# Design review: a minibinder for a DksA/TraR zinc finger protein

The target is a bacterial zinc finger DksA/TraR C4-type domain-containing protein.

Target sequence: MDKKTLSRFKKNLLKEREQIVGEVKQTYVSSQEMGQDGTQDIGDEAANIYNKQILLSLNESERMRLHEVDEALDRIGSGAYGICEECGEPISLKRLEVRPVAKYCVACLSKMEKGKL

Starting binder sequence: SEEKLKELLRQVNEIAASDDYRSIEHLQTFYEIVYELKELIPDLDFEFLQRLPASYEQAMVRRAPEEVIKMFKKQLIDALQRAIEKEIKEVQN

Folding the sequences together gives this model.
């Protein structure tokens, strides 16, 4: 996979990551504002605690989406993106365009669905 | 083109008529259809549409109950039919 194509997938995955985190941040901020009226100076330590609380507020579906995105970003960083983790064959570009977090080719998915892996 | 859109709709309708509620071959066809629609429909809500095959895939791989797999398959079929039929109407006008 050439560098331009890989960079495009990375950019789109980072955008999706920010969308997931942004949705949760909005929900968390709204929940925290209920019954509170105050402004605090946020330092690096307070920002880290705030981000941790956002991540703890993710529901199961959001955690799965975020985990899949982070795993795909890790595969880009290690040079393994677009290679089936089970058989080592390339994953089709058309599939990656629609499911950029895919880590198995269709043949291996078929085997997994039938319990043969 | 209108001919390509009609062919994609035929493929979706063929899958909709199948009693096979879990099929990796149908899943592959769904991914190819969504990819081609991204190229054919300039204002497609691709962010929404691309998630539907993933939901169907995950339900099958995790061996979710039959009702759940059928629900995701139906949601995907319905969304594809609406998107293709809407675009065919716009091209014909």
């Amino acid at each position: 996979m050439d560098k331009k194509t890989l960079s495009r997938f990375k950019k789109n995955l980072l955008k999706e990551r920010e969308q997931i985190v942004g949705e949760v941040k909005q929900t968390y901020v709204s929940s925290q504002e209920m019954g509170q009226d105050g402004t605090q100076d946020i330092g690096d330590e307070a920002a880290n605690i705030y981000n941790k609380q956002i991540l703890l507020s993710l529901n199961e579906s959001e955690r799965m989406r975020l985990h899949e995105v982070d795993e795909a970003l890790d595969r880009i960083g290690s040079g393994a993106y677009g290679i089936c983790e089970e058989c080592g064959e390339p994953i089709s570009l058309k599939r990656l365009e629609v499911r950029p977090v895919a880590k198995y080719c269709v043949a291996c998915l078929s085997k997994m669905e039938k319990g043969k892996l | 083109s209108e001919e390509k859109l009609k062919e994609l709709l035929r493929q979706v309708n063929e899958i909709a008529a199948s009693d096979d509620y879990r099929s990796i071959e149908h899943l592959q066809t769904f991914y190819e259809i969504v990819y081609e629609l991204k190229e054919l429909i300039p204002d497609l809500d691709f962010e929404f549409l691309q998630r539907l095959p993933a939901s169907y895939e995950q339900a099958m791989v995790r061996r979710a109950p039959e009702e759940v797999i059928k629900m995701f398959k139906k949601q995907l079929i319905d969304a594809l039919q609406r998107a293709i039929e809407k675009e065919i109407k716009e091209v014909q006008n």

All structures and binding changes here are a model's predictions, and none has been measured.

## Round 1: Arg63Leu

Arg63Leu replaces a binder loop residue that hydrogen-bonds to the backbone of target Met112. If this mutation were made, binding would be expected to weaken. The model finds no convincing placement for the variant, so its contacts are unknown. Leucine's side chain cannot donate a hydrogen bond, which may explain the loss. The starting design remains the template.

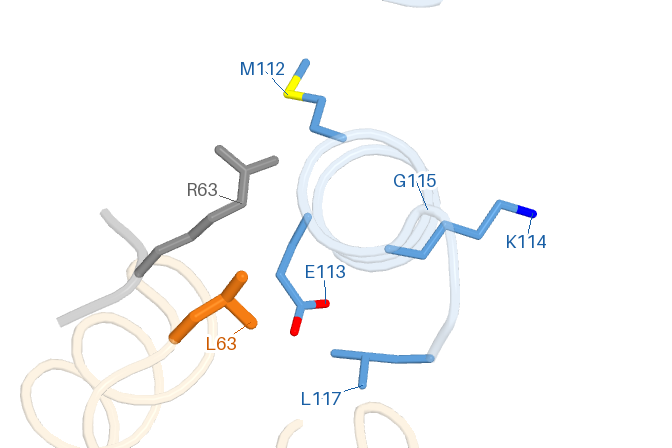
Arg63Leu is shown near target Met112 through Gly115, with the old side chain in gray, the new one in orange and target residues in blue. The close-ups each come from a single predicted structure, whose polar contacts are dashed; the discussion ignores those that don't recur across predictions.

## Round 2: Ile24Thr

Ile24Thr alters the binder's second helix, where isoleucine rests against target Leu109, Ser110 and Glu113. In the prediction, the mutation appears to improve binding greatly. Thr24 keeps only the contact with Ser110, while binder Tyr31 gains packing against target Arg95. A smaller, polar side chain probably suits the neighboring serine and may let the helix settle more favorably. Thr24 enters the template.

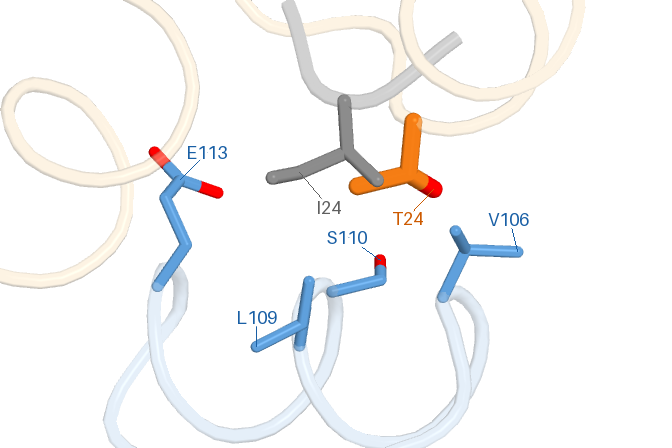
Ile24Thr is shown with target Val106, Leu109, Ser110 and Glu113.

## Round 3: Tyr31Glu and Val34Trp

Tyr31Glu and Val34Trp both fall in the second helix. Tyr31 lies against target Arg95, Val98 and Arg99, and binder Val34 also meets Val98. If the pair is tested, it is predicted to come out far behind the template. No reliable complex emerges. Despite the nearby arginines, glutamate may be a poor substitute for an aromatic ring, and tryptophan may crowd Val98. The effects cannot be separated, and neither mutation is kept.

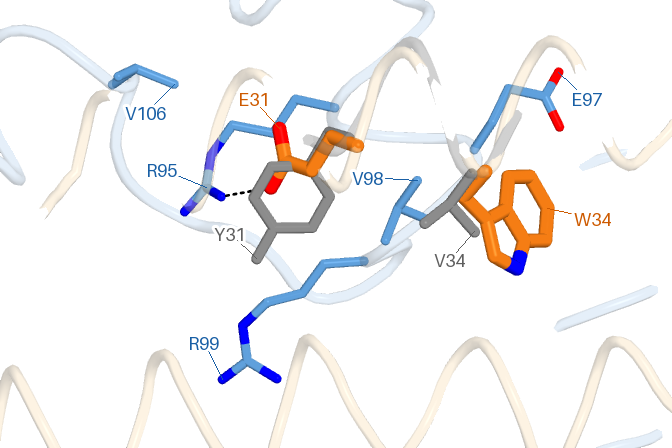
Tyr31Glu and Val34Trp appear beside target Arg95, Glu97, Val98 and Arg99.

## Round 4: Phe46Asp and Arg63Val

Phe46Asp replaces a ring in the binder's third helix that contacts target Val98. Arg63Val shortens the loop arginine, which now only grazes target Met112 through Gly115. Given these mutations, the model expects diminished binding.

Asp46 has no lasting contact, and Val63 just brushes target Glu113. Binder Lys38 gains a hydrogen bond to the backbone of target Glu97, but binder Gln50 loses its bond to the Val98 backbone. Removing nonpolar cover from Val98 is a plausible cost, though the loop change may contribute. Both are dropped.

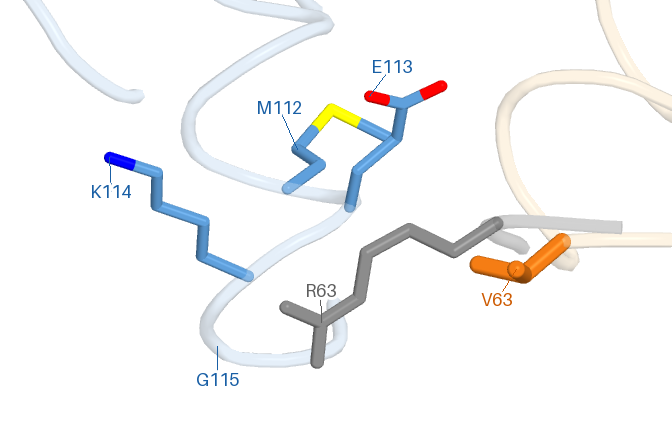
Arg63Val is drawn beside target Met112, Glu113, Lys114 and Gly115.

## Round 5: Gln28His and Arg51Asp

Gln28His changes a second-helix residue that hydrogen-bonds to target Ser92 and touches target Val106. Arg51Asp reverses a third-helix charge that sits near the similarly positive target Arg65. The binder with both is predicted to underperform the template by a wide margin. The model cannot dock it with confidence. Aspartate ought to relieve repulsion, so histidine's failure to replace the glutamine is one possible cause, but neither mutation is isolated here. The template stands.

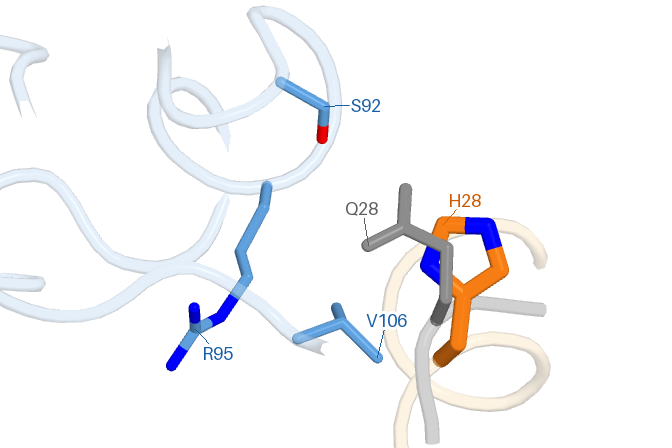
Gln28His is shown with target Ser92, Arg95 and Val106.

## Round 6: Glu57Trp and Gln58Glu

Glu57Trp and Gln58Glu change neighbors in the third helix. Glu57 forms salt bridges with target Arg95 and Arg99 and leans on target Leu109, while binder Gln58 skims target Glu68 and Arg99. The predicted effect of the pair is strongly affinity-reducing. The bound arrangement becomes uncertain. Tryptophan cannot balance the arginines' charge, and Glu58 might repel Glu68, so either could be responsible. Neither is carried forward.

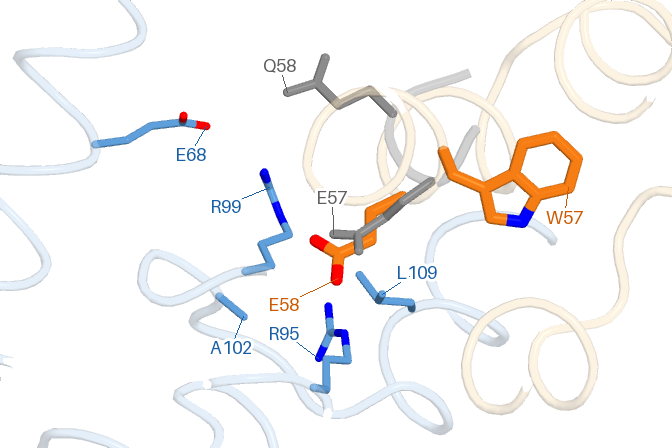
Glu57Trp and Gln58Glu are laid onto the template's pose, near target Glu68, Arg95, Arg99 and Leu109.

## Round 7: Gln58Trp

Gln58Trp puts a large ring where the binder's glutamine makes glancing contact with target Glu68 and Arg99. If this mutation were made, predicted binding would be severely compromised. The model offers no dependable complex. The old contacts seem too light to explain so large a loss, although tryptophan may simply fit badly in these charged surroundings. Gln58 stays.

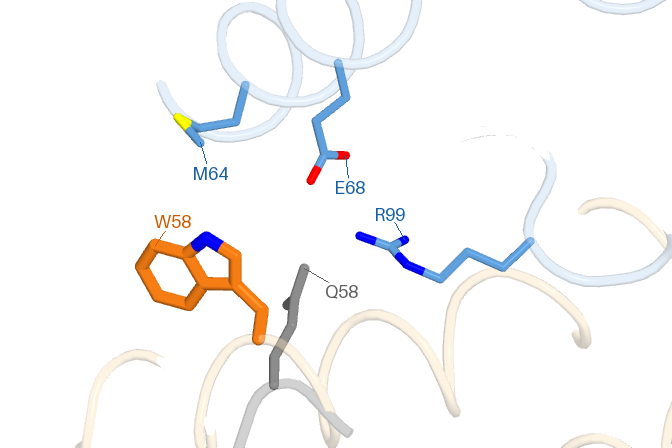
Gln58Trp appears with target Met64, Glu68 and Arg99.

## Round 8: Arg22Tyr and Arg63Asn

Arg22Tyr and Arg63Asn remove positive charge from the binder's loops. Arg22 lies along target Glu113 in a salt bridge, while binder Arg63 lightly meets target Met112 through Gly115. Together they appear to impair modelled binding. Tyr22 still packs against Glu113 without the charge pairing, Asn63 only grazes it, and binder Gln50 loses its hydrogen bond to the backbone of target Val98. Weaker attraction to Glu113 is a likely factor, though each mutation's share is unknown. The template keeps both arginines.

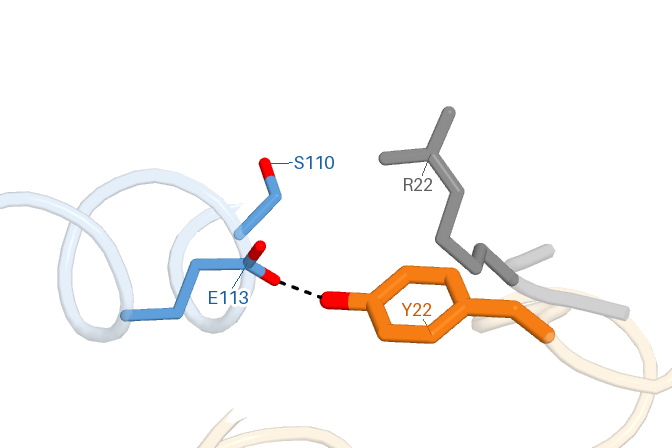
Arg22Tyr is drawn next to target Ser110 and Glu113.

## Round 9: Glu57Gln

Glu57Gln neutralizes the binder glutamate that pairs with target Arg95 and Arg99 and touches target Leu109. If it is tested, it is expected to finish far behind the template. The model no longer settles on a binding mode. Because glutamine has nearly the same size and shape as glutamate, the result suggests that the negative charge itself matters, which also fits round 6. Glu57 is retained.

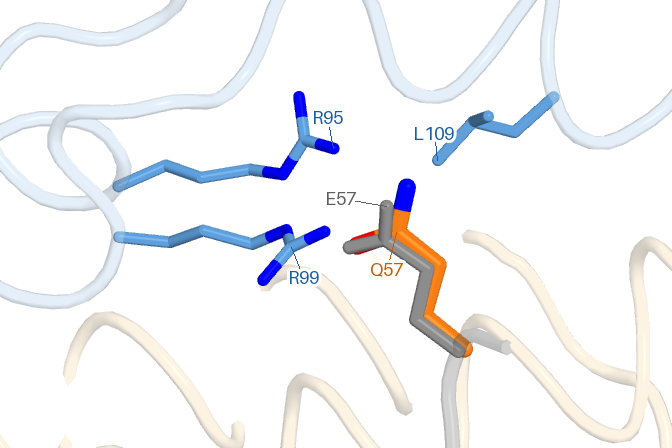
Glu57Gln is overlaid on the template's pose, with target Arg95, Arg99 and Leu109.

## Round 10: Phe30Leu and Arg51Lys

Phe30Leu changes a second-helix residue with no persistent target contact, and Arg51Lys changes the third-helix residue near target Arg65. Given this pair, the model expects improved binding. Neither new side chain holds a contact with the target. Lysine is still positive but no longer sits close to Arg65, which may ease repulsion, while leucine could adjust the binder's own packing. The gain cannot be assigned to either alone, and both join the template.

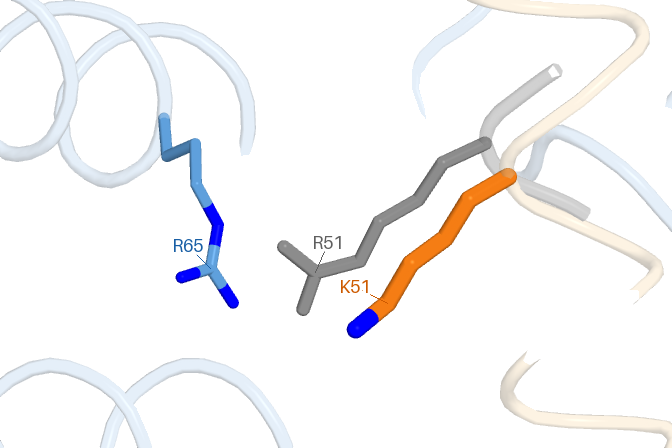
Arg51Lys is shown with target Arg65.

## Round 11: Gln28Ser

Gln28Ser shortens the second-helix side chain that hydrogen-bonds to target Ser92 and rests on target Val106. The binder with this mutation is predicted to fall far short of the template. Ser28 still touches Val106, but the hydrogen bond is gone, probably because serine cannot reach. Glutamine's length and amide geometry seem to matter, which could also account for the histidine variant in round 5. The template is unchanged.

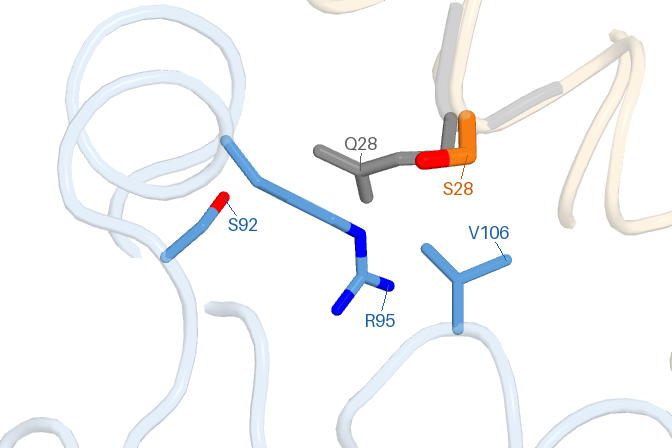
Gln28Ser appears beside target Ser92, Arg95 and Val106.

## Round 12: Met60Arg

Met60Arg replaces a third-helix methionine that only just reaches target Glu113. The computed effect is affinity-enhancing. Arg60 packs against Glu113 and forms a salt bridge with it, and binder Thr24 gains a hydrogen bond to target Ser110. Arginine offers a long chain, as methionine does, but ends in a complementary charge, which likely turns a marginal contact into a useful one. Arg60 becomes part of the template.

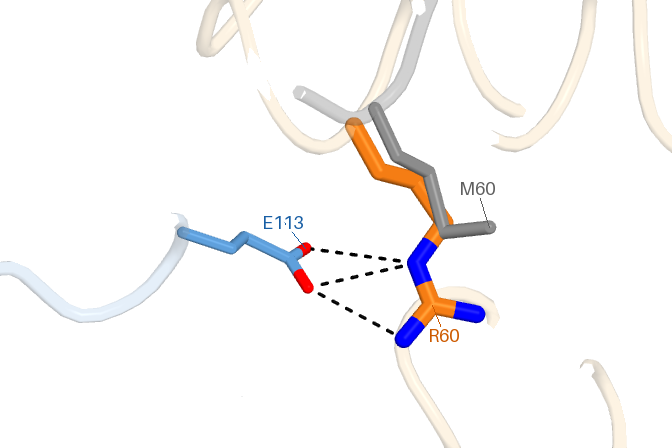
Met60Arg is drawn with target Glu113.

## Round 13: Tyr35Asp

Tyr35Asp removes a second-helix ring that lies against target Lys94 and Glu97. If this mutation were made, binding would be expected to suffer badly. The variant has no trustworthy placement on the target. Aspartate is probably too small to cover those long side chains, and repulsion from Glu97 may offset any attraction to Lys94. Tyr35 remains.

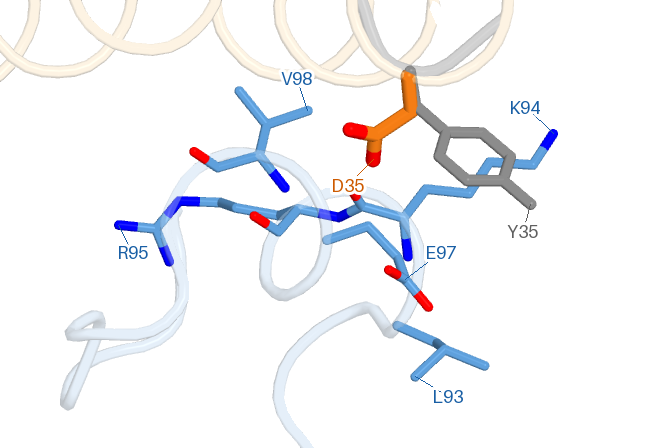
Tyr35Asp is laid onto the template's pose, near target Lys94, Arg95, Glu97 and Val98.

## Round 14: Val34Ile and Gln50Arg

Val34Ile and Gln50Arg both affect contacts with target Val98. Binder Val34 packs against it from the second helix, and binder Gln50 hydrogen-bonds to its backbone from the third. The pair appears to impair predicted binding. Both new residues touch Val98, and Arg50 forms a salt bridge with target Glu16, but the backbone hydrogen bond disappears. The new bridge may not repay that loss, or isoleucine may fit less well. Neither mutation is adopted.

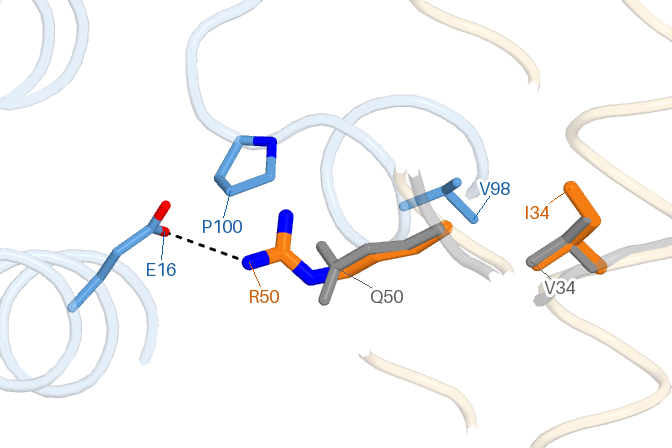
Gln50Arg and Val34Ile are shown with target Glu16, Val98 and Pro100.

## Round 15: Arg22Asn

Arg22Asn replaces the binder loop arginine that packs and forms a salt bridge with target Glu113. If it is tested, the model puts it far behind the template. Asn22 makes no stable contact with the target, presumably because it lacks both reach and charge. Binder Arg60 apparently cannot compensate, and the result agrees with round 8, where tyrosine preserves only the packing. Arg22 stays.

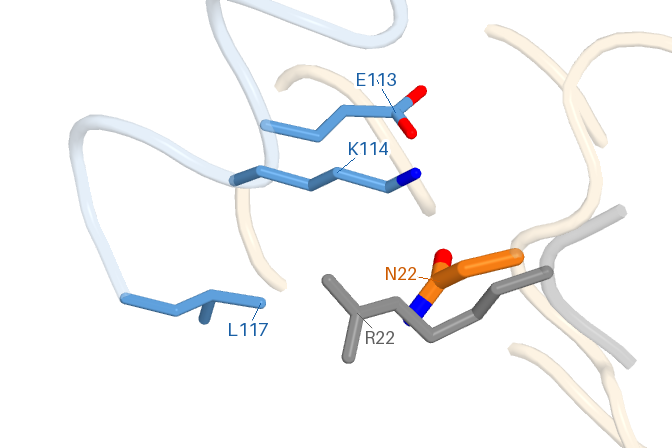
Arg22Asn appears with target Glu113, Lys114 and Leu117.

## Round 16: Arg22Ser and Tyr35Asp

Arg22Ser changes the loop partner of target Glu113, and Tyr35Asp again replaces the ring beside target Lys94 and Glu97. Given both, the model expects greatly diminished binding. It cannot say reliably where the variant sits. Tyr35Asp alone causes a large predicted loss, so serine's contribution is unresolved, though it too lacks arginine's length and charge. Both are discarded.

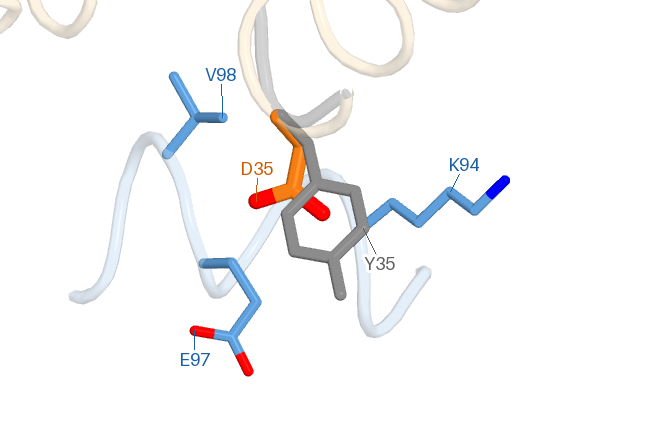
Tyr35Asp is shown with the variant superimposed on the template's pose, beside target Lys94, Glu97 and Val98.

## The final design and what the target wants

The best design is the template from round 12, carrying Ile24Thr, Phe30Leu, Arg51Lys and Met60Arg. It is predicted to bind far better than the starting design, and its interface is modelled with confidence.

Final binder sequence: SEEKLKELLRQVNEIAASDDYRSTEHLQTLYEIVYELKELIPDLDFEFLQKLPASYEQARVRRAPEEVIKMFKKQLIDALQRAIEKEIKEVQN

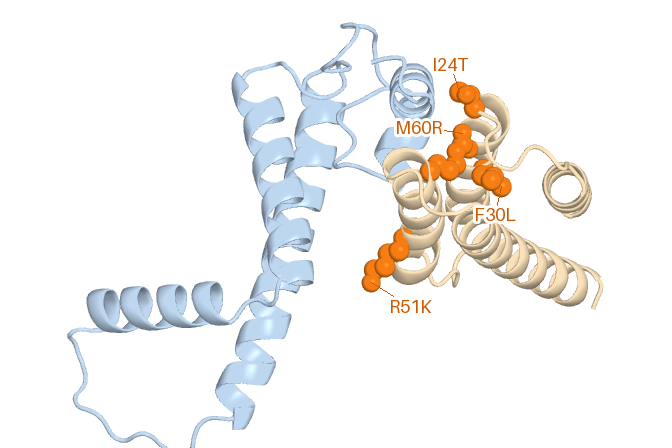
The whole final complex is shown with the target in pale blue, the binder in pale orange and side chains that differ from the start as orange spheres.

The predictions favor nonpolar and aromatic cover around target Val98, supplied by binder Tyr31, Val34 and Phe46, with Tyr35 extending it over target Lys94 and Glu97. Of these, only Tyr35 is mutated alone, so its case is the firmest. They also favor matched charges: binder Glu57 against target Arg95 and Arg99, and long, positive side chains at binder positions 22 and 60 against target Glu113.

Elsewhere the model prefers polar side chains of suitable reach: binder Thr24 for target Ser110, binder Gln28 for target Ser92, and binder Arg63 for the backbone of target Met112 and Glu113. Binder Gln50 probably plays the same role at the backbone of target Val98. Binder Leu30 and Lys51 are supported only as a pair.

The predictions argue against neutralizing binder Glu57, shortening Arg22 or Gln28, placing tryptophan at position 58, and exchanging the interface rings for acidic residues. They favor adding a complementary charge where the existing contact is marginal, as at position 60, while leaving established hydrogen bonds intact.